Mutations in a minibinder against lipocalin 8

The target is lipocalin 8 from Boreoeutheria.

Target sequence: MEARLLVVVCRLVLEFLLQAESTRVELVPEKIAGFWKEVAVASDQNLVLKAQRRVEGLFLTFSGRNVTVKAVYNSSGSCMTERSVGSERDAAGEFAFPGNREIHVMDTDYERYTILKLSVLWQGTNFHVLKYFTRSLENEDEPGFWRFREMTADQGLYMLARHGRCAELLKEGLV

Starting minibinder sequence: QTILEKFLRYFAMMVLQFFGAPPGPEDIREFFELLKEENDDDEDREKLERMFQAMLKLAEKGAMDNYDFDEIEKKLQEALQ

Structure prediction before any mutation:
Amino acid sequence: MEARLLVVVCRLVLEFLLQAESTRVELVPEKIAGFWKEVAVASDQNLVLKAQRRVEGLFLTFSGRNVTVKAVYNSSGSCMTERSVGSERDAAGEFAFPGNREIHVMDTDYERYTILKLSVLWQGTNFHVLKYFTRSLENEDEPGFWRFREMTADQGLYMLARHGRCAELLKEGLV
Amino acid sequence: QTILEKFLRYFAMMVLQFFGAPPGPEDIREFFELLKEENDDDEDREKLERMFQAMLKLAEKGAMDNYDFDEIEKKLQEALQ
Repeated sequence: MEARLLVVVCRLVLEFLLQAESTRVELVPEKIAGFWKEVAVASDQNLVLKAQRRVEGLFLTFSGRNVTVKAVYNSSGSCMTERSVGSERDAAGEFAFPGNREIHVMDTDYERYTILKLSVLWQGTNFHVLKYFTRSLENEDEPGFWRFREMTADQGLYMLARHGRCAELLKEGLV
Repeated sequence: QTILEKFLRYFAMMVLQFFGAPPGPEDIREFFELLKEENDDDEDREKLERMFQAMLKLAEKGAMDNYDFDEIEKKLQEALQ
């Protein structure tokens, strides 16, 4: 009698876990296409947080299984752009780039925010930073930032400036 | 951990901040100055200077454009011998 109850409970727990996994919302990567402003960076390495030059924004375009990332940054008073092309791995929202680099989409609502993990694999060690992006040029409070801080609660935080000239140009299509 | 290993860890993290934007000479100099601030040992600072010169040579060859960490590590090891 007790053995039968244990089997039933284990089956119910297993069925619940299988149903929870099957109801997970699948990421639709092409819906994060377009402009994203970099708002915050989290790292457990203070030296990384002290760096002065930073990317201000990204523009994402999708073609087949490929994503093109156009990054914009200020270099000596000029707005420079760089392009990288990545390919989607088997898991949706995971993109591989040259140099053993990866972008993982950690969370997004598509319309307001995206949380990306940027990583590189070197000698079996994964190095990464987490970044918070918004569609808006204004740094607004919203539930996505709370999720970002929950993910990065034990890490240092760097907040980018509210006004990014190069991010504005990228959003307007002028770079 | 050795000064070379410390440099390579921070360089990888710094490169990720620029995503898609290869580091230029000013970025490389900034990385070395940040490391010098955290390392007071004269021997380690001399090693950092030698690694800085090797990194400038790698930049001239375009090795930084594809983030070839194995080639970078090899050249830095040679510079420290």

Nothing here has been tested in an assay, and all structures and effects on binding are predictions from a model.

The first candidate makes two mutations, M13N and L16E, in helix 1 of the starting binder, which serves as the template. M13 lies against target residues Q45, V48 and F127 to V129, and L16 against the target strands at L118 to V120 and F127 to V129. Binding is evaluated for the pair, which is predicted to hurt it greatly. The model cannot place this binder reliably. Polar groups, especially a charged glutamate, are probably costly to bury against this largely hydrophobic surface, although this candidate cannot separate the two mutations.

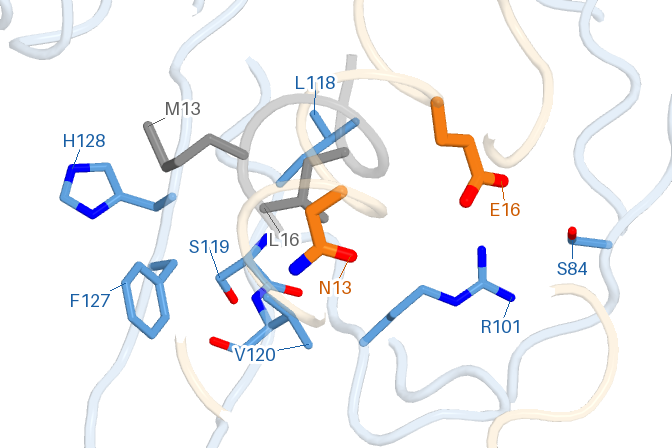
M13N and L16E laid onto the template's pose near target L118, V120 and F127, with old side chains gray, new ones orange and target residues blue. Dashes in these pictures mark polar contacts in a single prediction; only those that persist from model to model count as bonds in the text.

P23D changes a binder loop proline that only grazes target R53. What it does to predicted binding is leave it about as is. D23 finds no lasting partner. Binder F19 gains a backbone hydrogen bond to target R101, while binder A21 and P22 lose contact with target Y73 and E82, respectively, so the changes may offset one another.

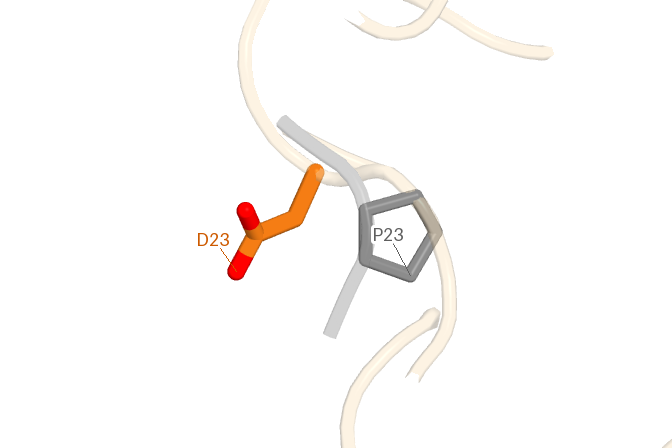
P23D, with the old binder laid onto the new pose and no target residue close enough to draw.

E30D and L34A shorten two side chains on binder helix 2. E30 rests on target A51 and Q52 and hydrogen-bonds to the Q52 backbone, while L34 covers target L47 and K50. If we introduce both, what we see is steady predicted binding. D30 only brushes Q52 and A34 has no consistent contact, which suggests that the original contacts contribute little.

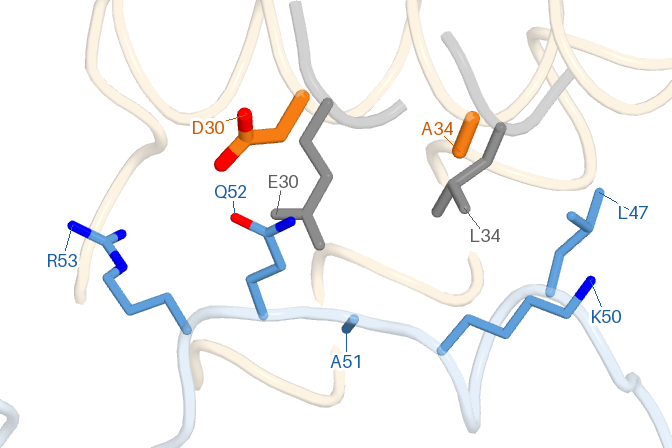
E30D and L34A beside target L47, K50, A51 and Q52.

L34Y puts an aromatic ring in place of the same leucine, next to target L47 and K50. This binder is predicted to bind about as strongly as the template. Y34 keeps the contact with L47 but not K50. The position appears indifferent to side-chain size.

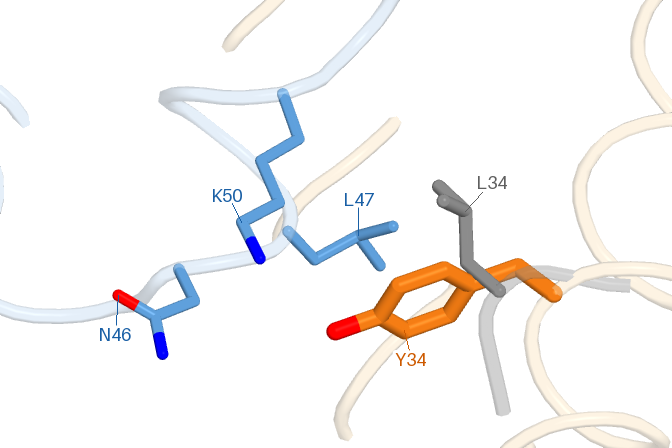
L34Y near target N46, L47 and K50.

G20N adds a side chain to the loop after binder helix 1, where glycine makes only glancing contact with target E82, R83, S84 and R101. In the model, it neither helps nor hurts binding appreciably. N20 packs against target V69, S84 and F97 and hydrogen-bonds to S84 and R101. These additional contacts do not explain the unchanged result.

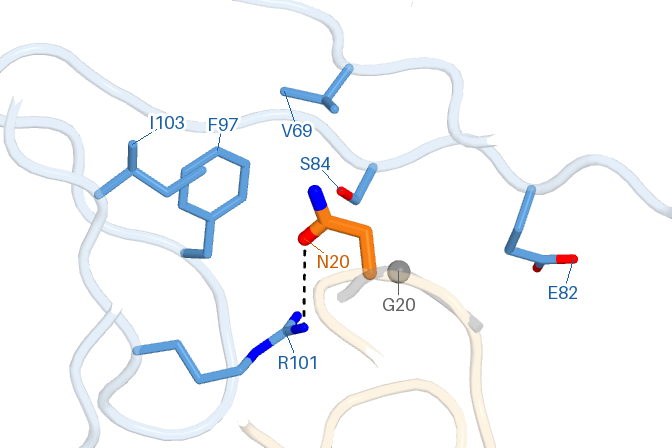
G20N among target V69, S84, F97 and R101.

A12K and L16F enlarge two residues of binder helix 1. A12 touches target F127, and L16 sits on the strands carrying target L118, V120 and F127. What the pair does to predicted binding is weaken it. No dependable pose emerges. A long, charged lysine or a bulky ring may keep the helix from seating against the strands, and either could be responsible.

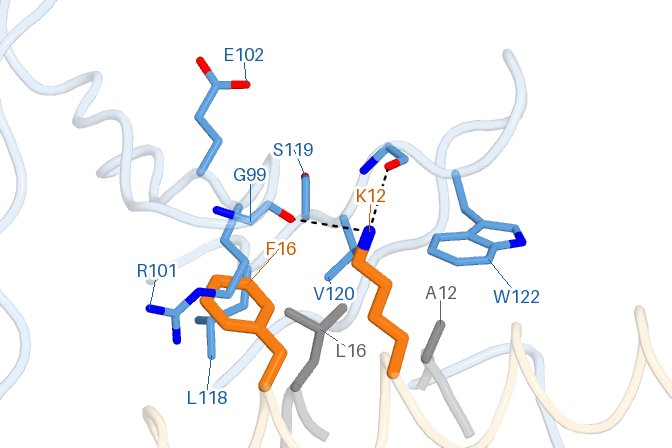
A12K and L16F near target R101, L118, V120 and W122.

Y67W replaces a binder loop tyrosine that leans on target R101. With this mutation, the model shows steady binding. W67 leaves R101 and only skims target G99, so the contact between ring and arginine seems dispensable.

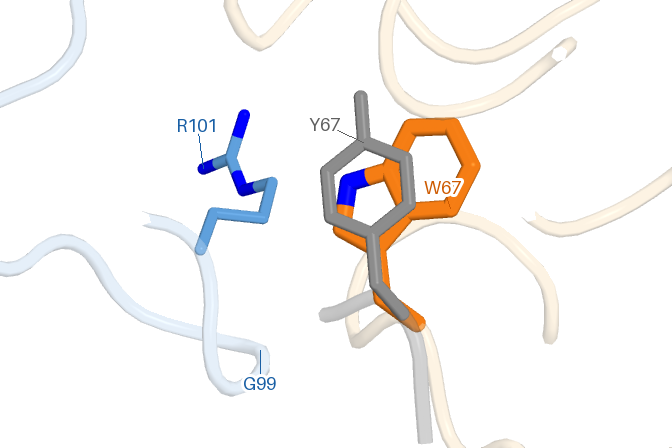
Y67W beside target G99 and R101.

E73D shortens a glutamate on binder helix 4 that lies against target W122 and hydrogen-bonds to target Q123. The candidate is expected to bind about as strongly as the template. D73 keeps the charge but hardly reaches Q123. The lost hydrogen bond may be worth little because water can take its place.

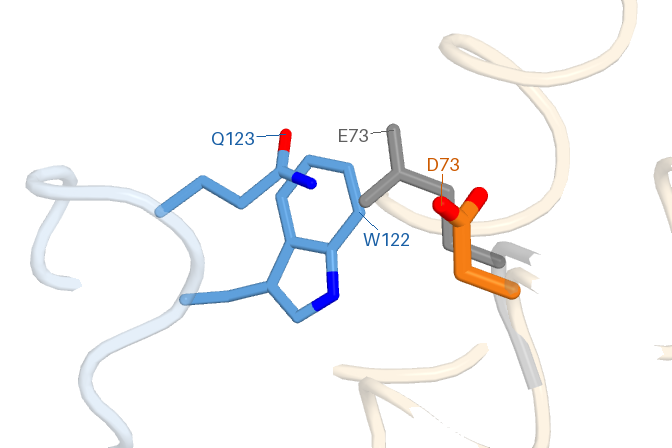
E73D beside target W122 and Q123.

M13N alone replaces the binder methionine that spans target Q45, V48 and F127 to V129. Evaluated by itself, it neither helps nor hurts predicted binding. N13 keeps Q45 and V48 and gives up the strand contacts. This tolerance points to L16E as the likely cause of the first candidate's large loss, though the two mutations may have compounded each other.

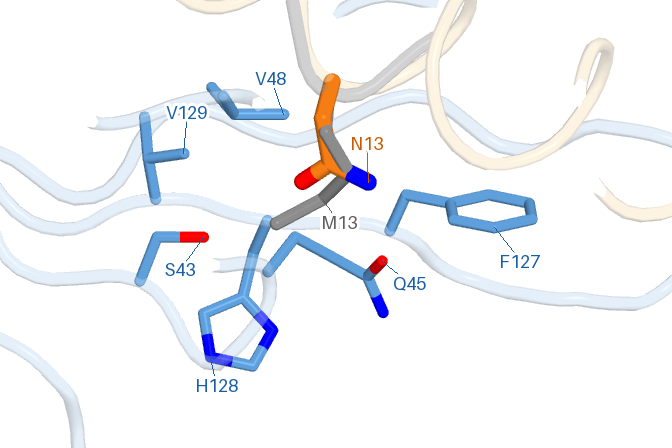
M13N near target Q45, V48, F127 and V129.

F69I removes an aromatic ring from binder helix 4, where it contacts target V120 and W122. What this does to computed binding is leave it much as it is. I69 loses V120 but still meets W122, so a smaller hydrophobic group appears sufficient.

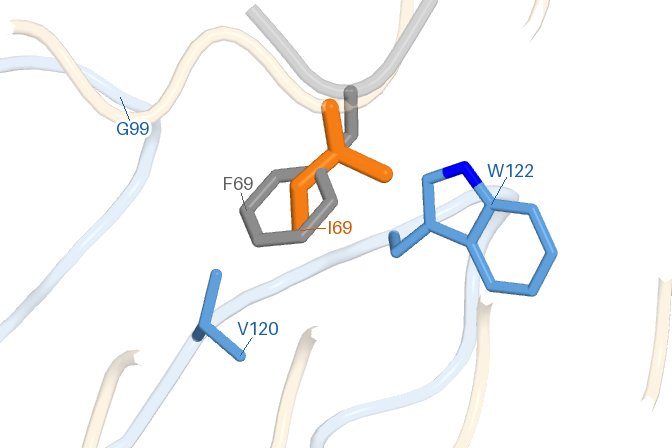
F69I near target G99, V120 and W122.

E30D and E38Q alter two glutamates on binder helix 2. E30 contacts target A51 and Q52, including the Q52 backbone, and E38 is only just in reach of target L47. If we introduce both, what we see is essentially unchanged predicted binding. D30 again retains only a faint contact with Q52, and Q38 has no regular partner, consistent with a minor role for these side chains.

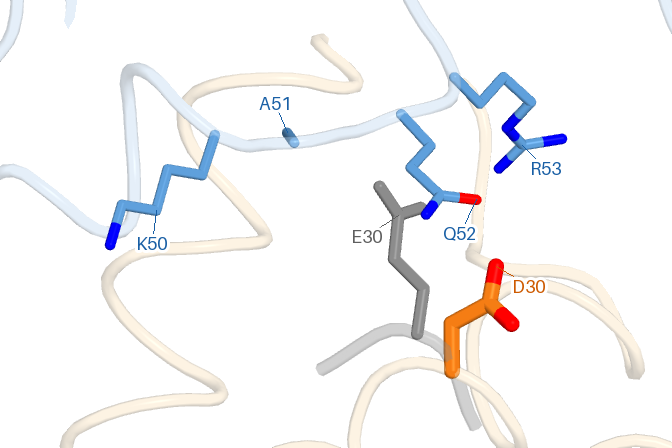
E30D beside target K50, A51, Q52 and R53.

A12V adds two methyl groups to the helix 1 alanine that faces target F127. This binder is predicted to bind more strongly than the template, and it becomes the new template. V12 touches both W122 and F127 on the target. Binder D70 also gains a hydrogen bond to W122, and binder A21 a backbone hydrogen bond to target R53. Valine probably fills space by the two aromatic rings without the length or charge of lysine.

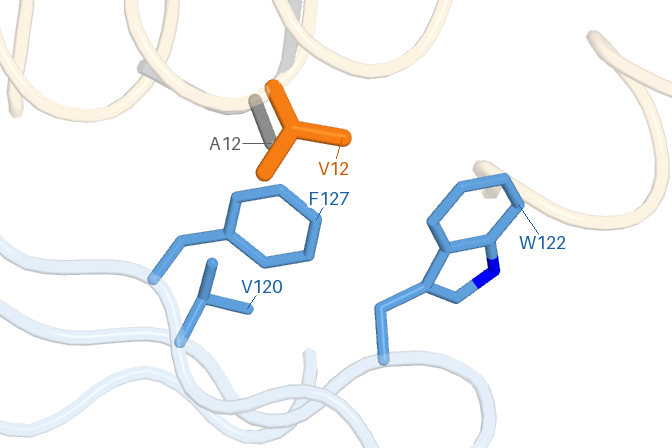
A12V among target V120, W122 and F127.

A21S and L34Q make two binder positions polar. A21, in the loop, packs against target Y73 and E82 and bonds to R53 through its backbone, while L34 lies on target L47 and K50. Binding is evaluated for the pair, which hurts it in the prediction. S21 keeps only E82, and Q34 makes just marginal contact. Binder P22, D27 and E30 also lose packing against the target, although binder F19 picks up target V69. Given the earlier tolerance at position 34, a disturbed loop is the likelier cause, but neither mutation is isolated.

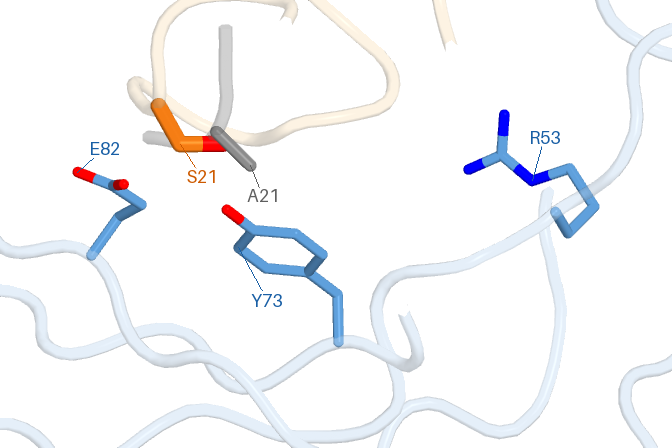
A21S near target R53, Y73 and E82.

Q17N shortens a helix 1 side chain by one methylene. In the template, Q17 rests on target V48 and forms a backbone hydrogen bond to target K131. What the mutation does to predicted binding is strengthen it, and it is carried forward with A12V. N17 keeps both interactions and adds a side-chain hydrogen bond to K131. Binder F19 gains target V69 and A71, while binder P22 loses target E82. The shorter amide probably sits at a better distance from the lysine.

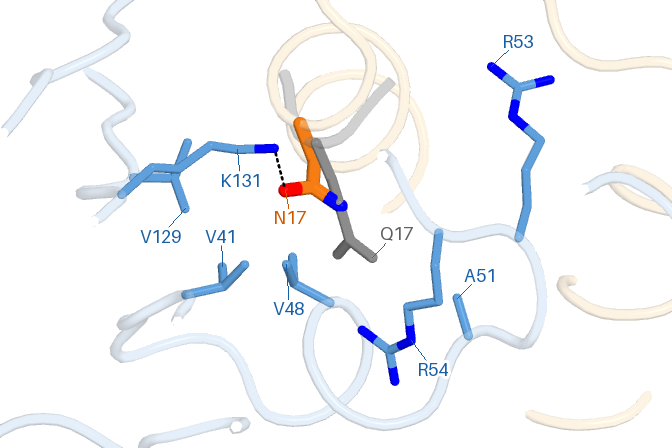
Q17N near target V48, R54, V129 and K131.

L8M and L16A replace two leucines in binder helix 1. L8 touches target W122, and L16 covers target L118 to V120 and F127 to V129. If we introduce both, what we see is tighter predicted binding, and the pair joins the template. M8 stays on W122, whereas A16 contacts only target S119. Binder V12 now reaches target V120 and binder N17 reaches target V129, while binder F19 trades target V55, L58 and A71 for F97. A small residue at position 16 may let the helix settle closer, which would fit the losses in candidates carrying glutamate or phenylalanine there. The contribution of M8 cannot be separated out.

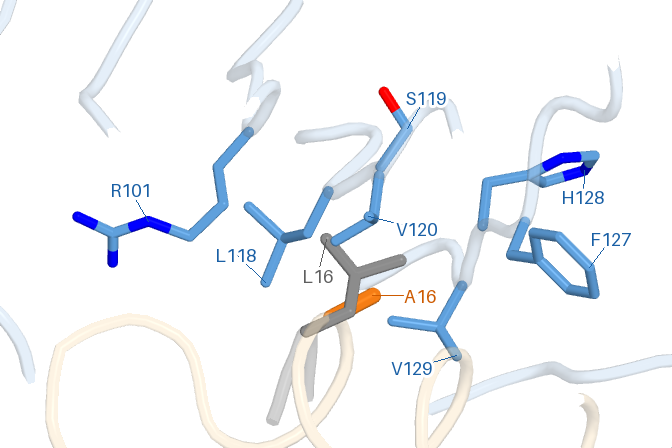
L16A facing target L118, S119, V120 and F127.

A21Q and E30D change the binder alanine that touches target Y73 and the glutamate that contacts target A51 and Q52. This candidate is predicted to bind more weakly than the template. Q21 contacts target E82 in place of Y73, and D30 keeps only its packing with Q52. Binder L34 gains target L47, but binder Y10 loses target V48 and a hydrogen bond to the L47 backbone, and binder N17 loses target V129. Since E30D was tolerated in earlier pairs, suspicion again falls on a larger, polar residue at position 21.

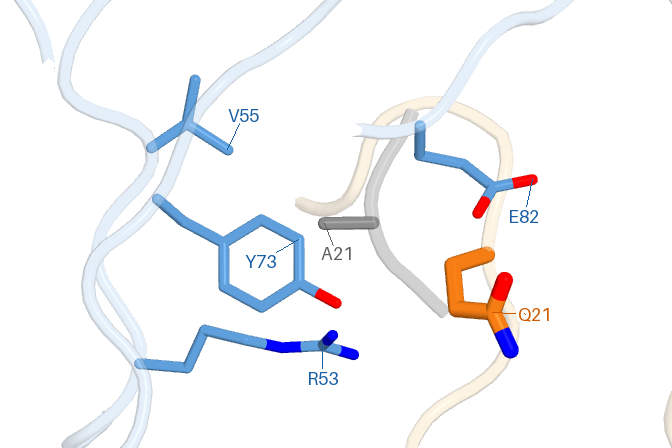
A21Q near target R53, V55, Y73 and E82.

L34Q and N66V replace a binder leucine now lying on target K50 and A51 and a binder loop asparagine at the fringe of target G99. The pair neither helps nor hurts modelled binding. Q34 touches target L47 and K50 only lightly, and V66 has no stable contact. Gains elsewhere, including a hydrogen bond from binder Y67 to target R101, may balance losses at binder Y10 and E30. The tolerance of L34Q here further implicates A21S in the earlier decline.

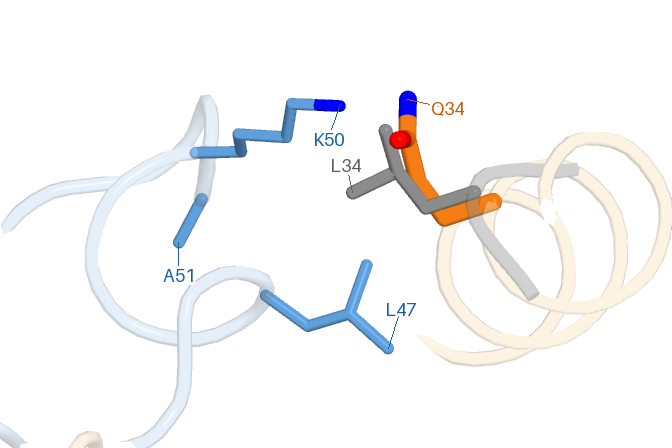
L34Q beside target L47, K50 and A51.

The best design overall carries L8M, A12V, L16A and Q17N. It is predicted to bind far better than the starting binder, and its modelled interface is confident.

Final sequence: QTILEKFMRYFVMMVANFFGAPPGPEDIREFFELLKEENDDDEDREKLERMFQAMLKLAEKGAMDNYDFDEIEKKLQEALQ

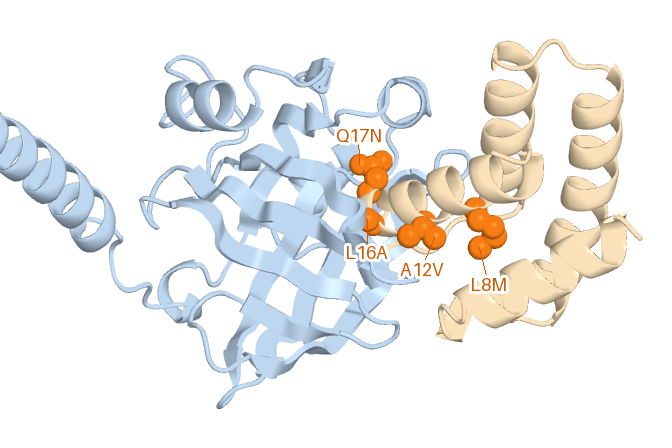
The final complex, with the target pale blue, the binder pale orange and side chains that differ from the start as orange spheres.

The predictions favor a binder whose first helix fits closely against the target strands bearing V120, W122, F127 and V129. Binder position 12 does best with a compact hydrophobic side chain, valine, against W122 and F127. Position 17 favors a short amide that can hydrogen-bond to target K131. Alanine at position 16, facing target S119, is favored in combination with methionine at position 8 on target W122. In the following loop, F19 contacts target F97, R101 and I103 but was never varied, and position 21 appears best left as alanine against target Y73.

Binder positions 13, 20, 23, 30, 34, 38, 66, 67, 69 and 73 accept at least one substitution with little predicted effect, even where contacts are gained or lost. The changes to avoid, each inferred from paired mutations, are a charged or bulky residue at position 16, lysine at position 12, and a polar replacement at position 21.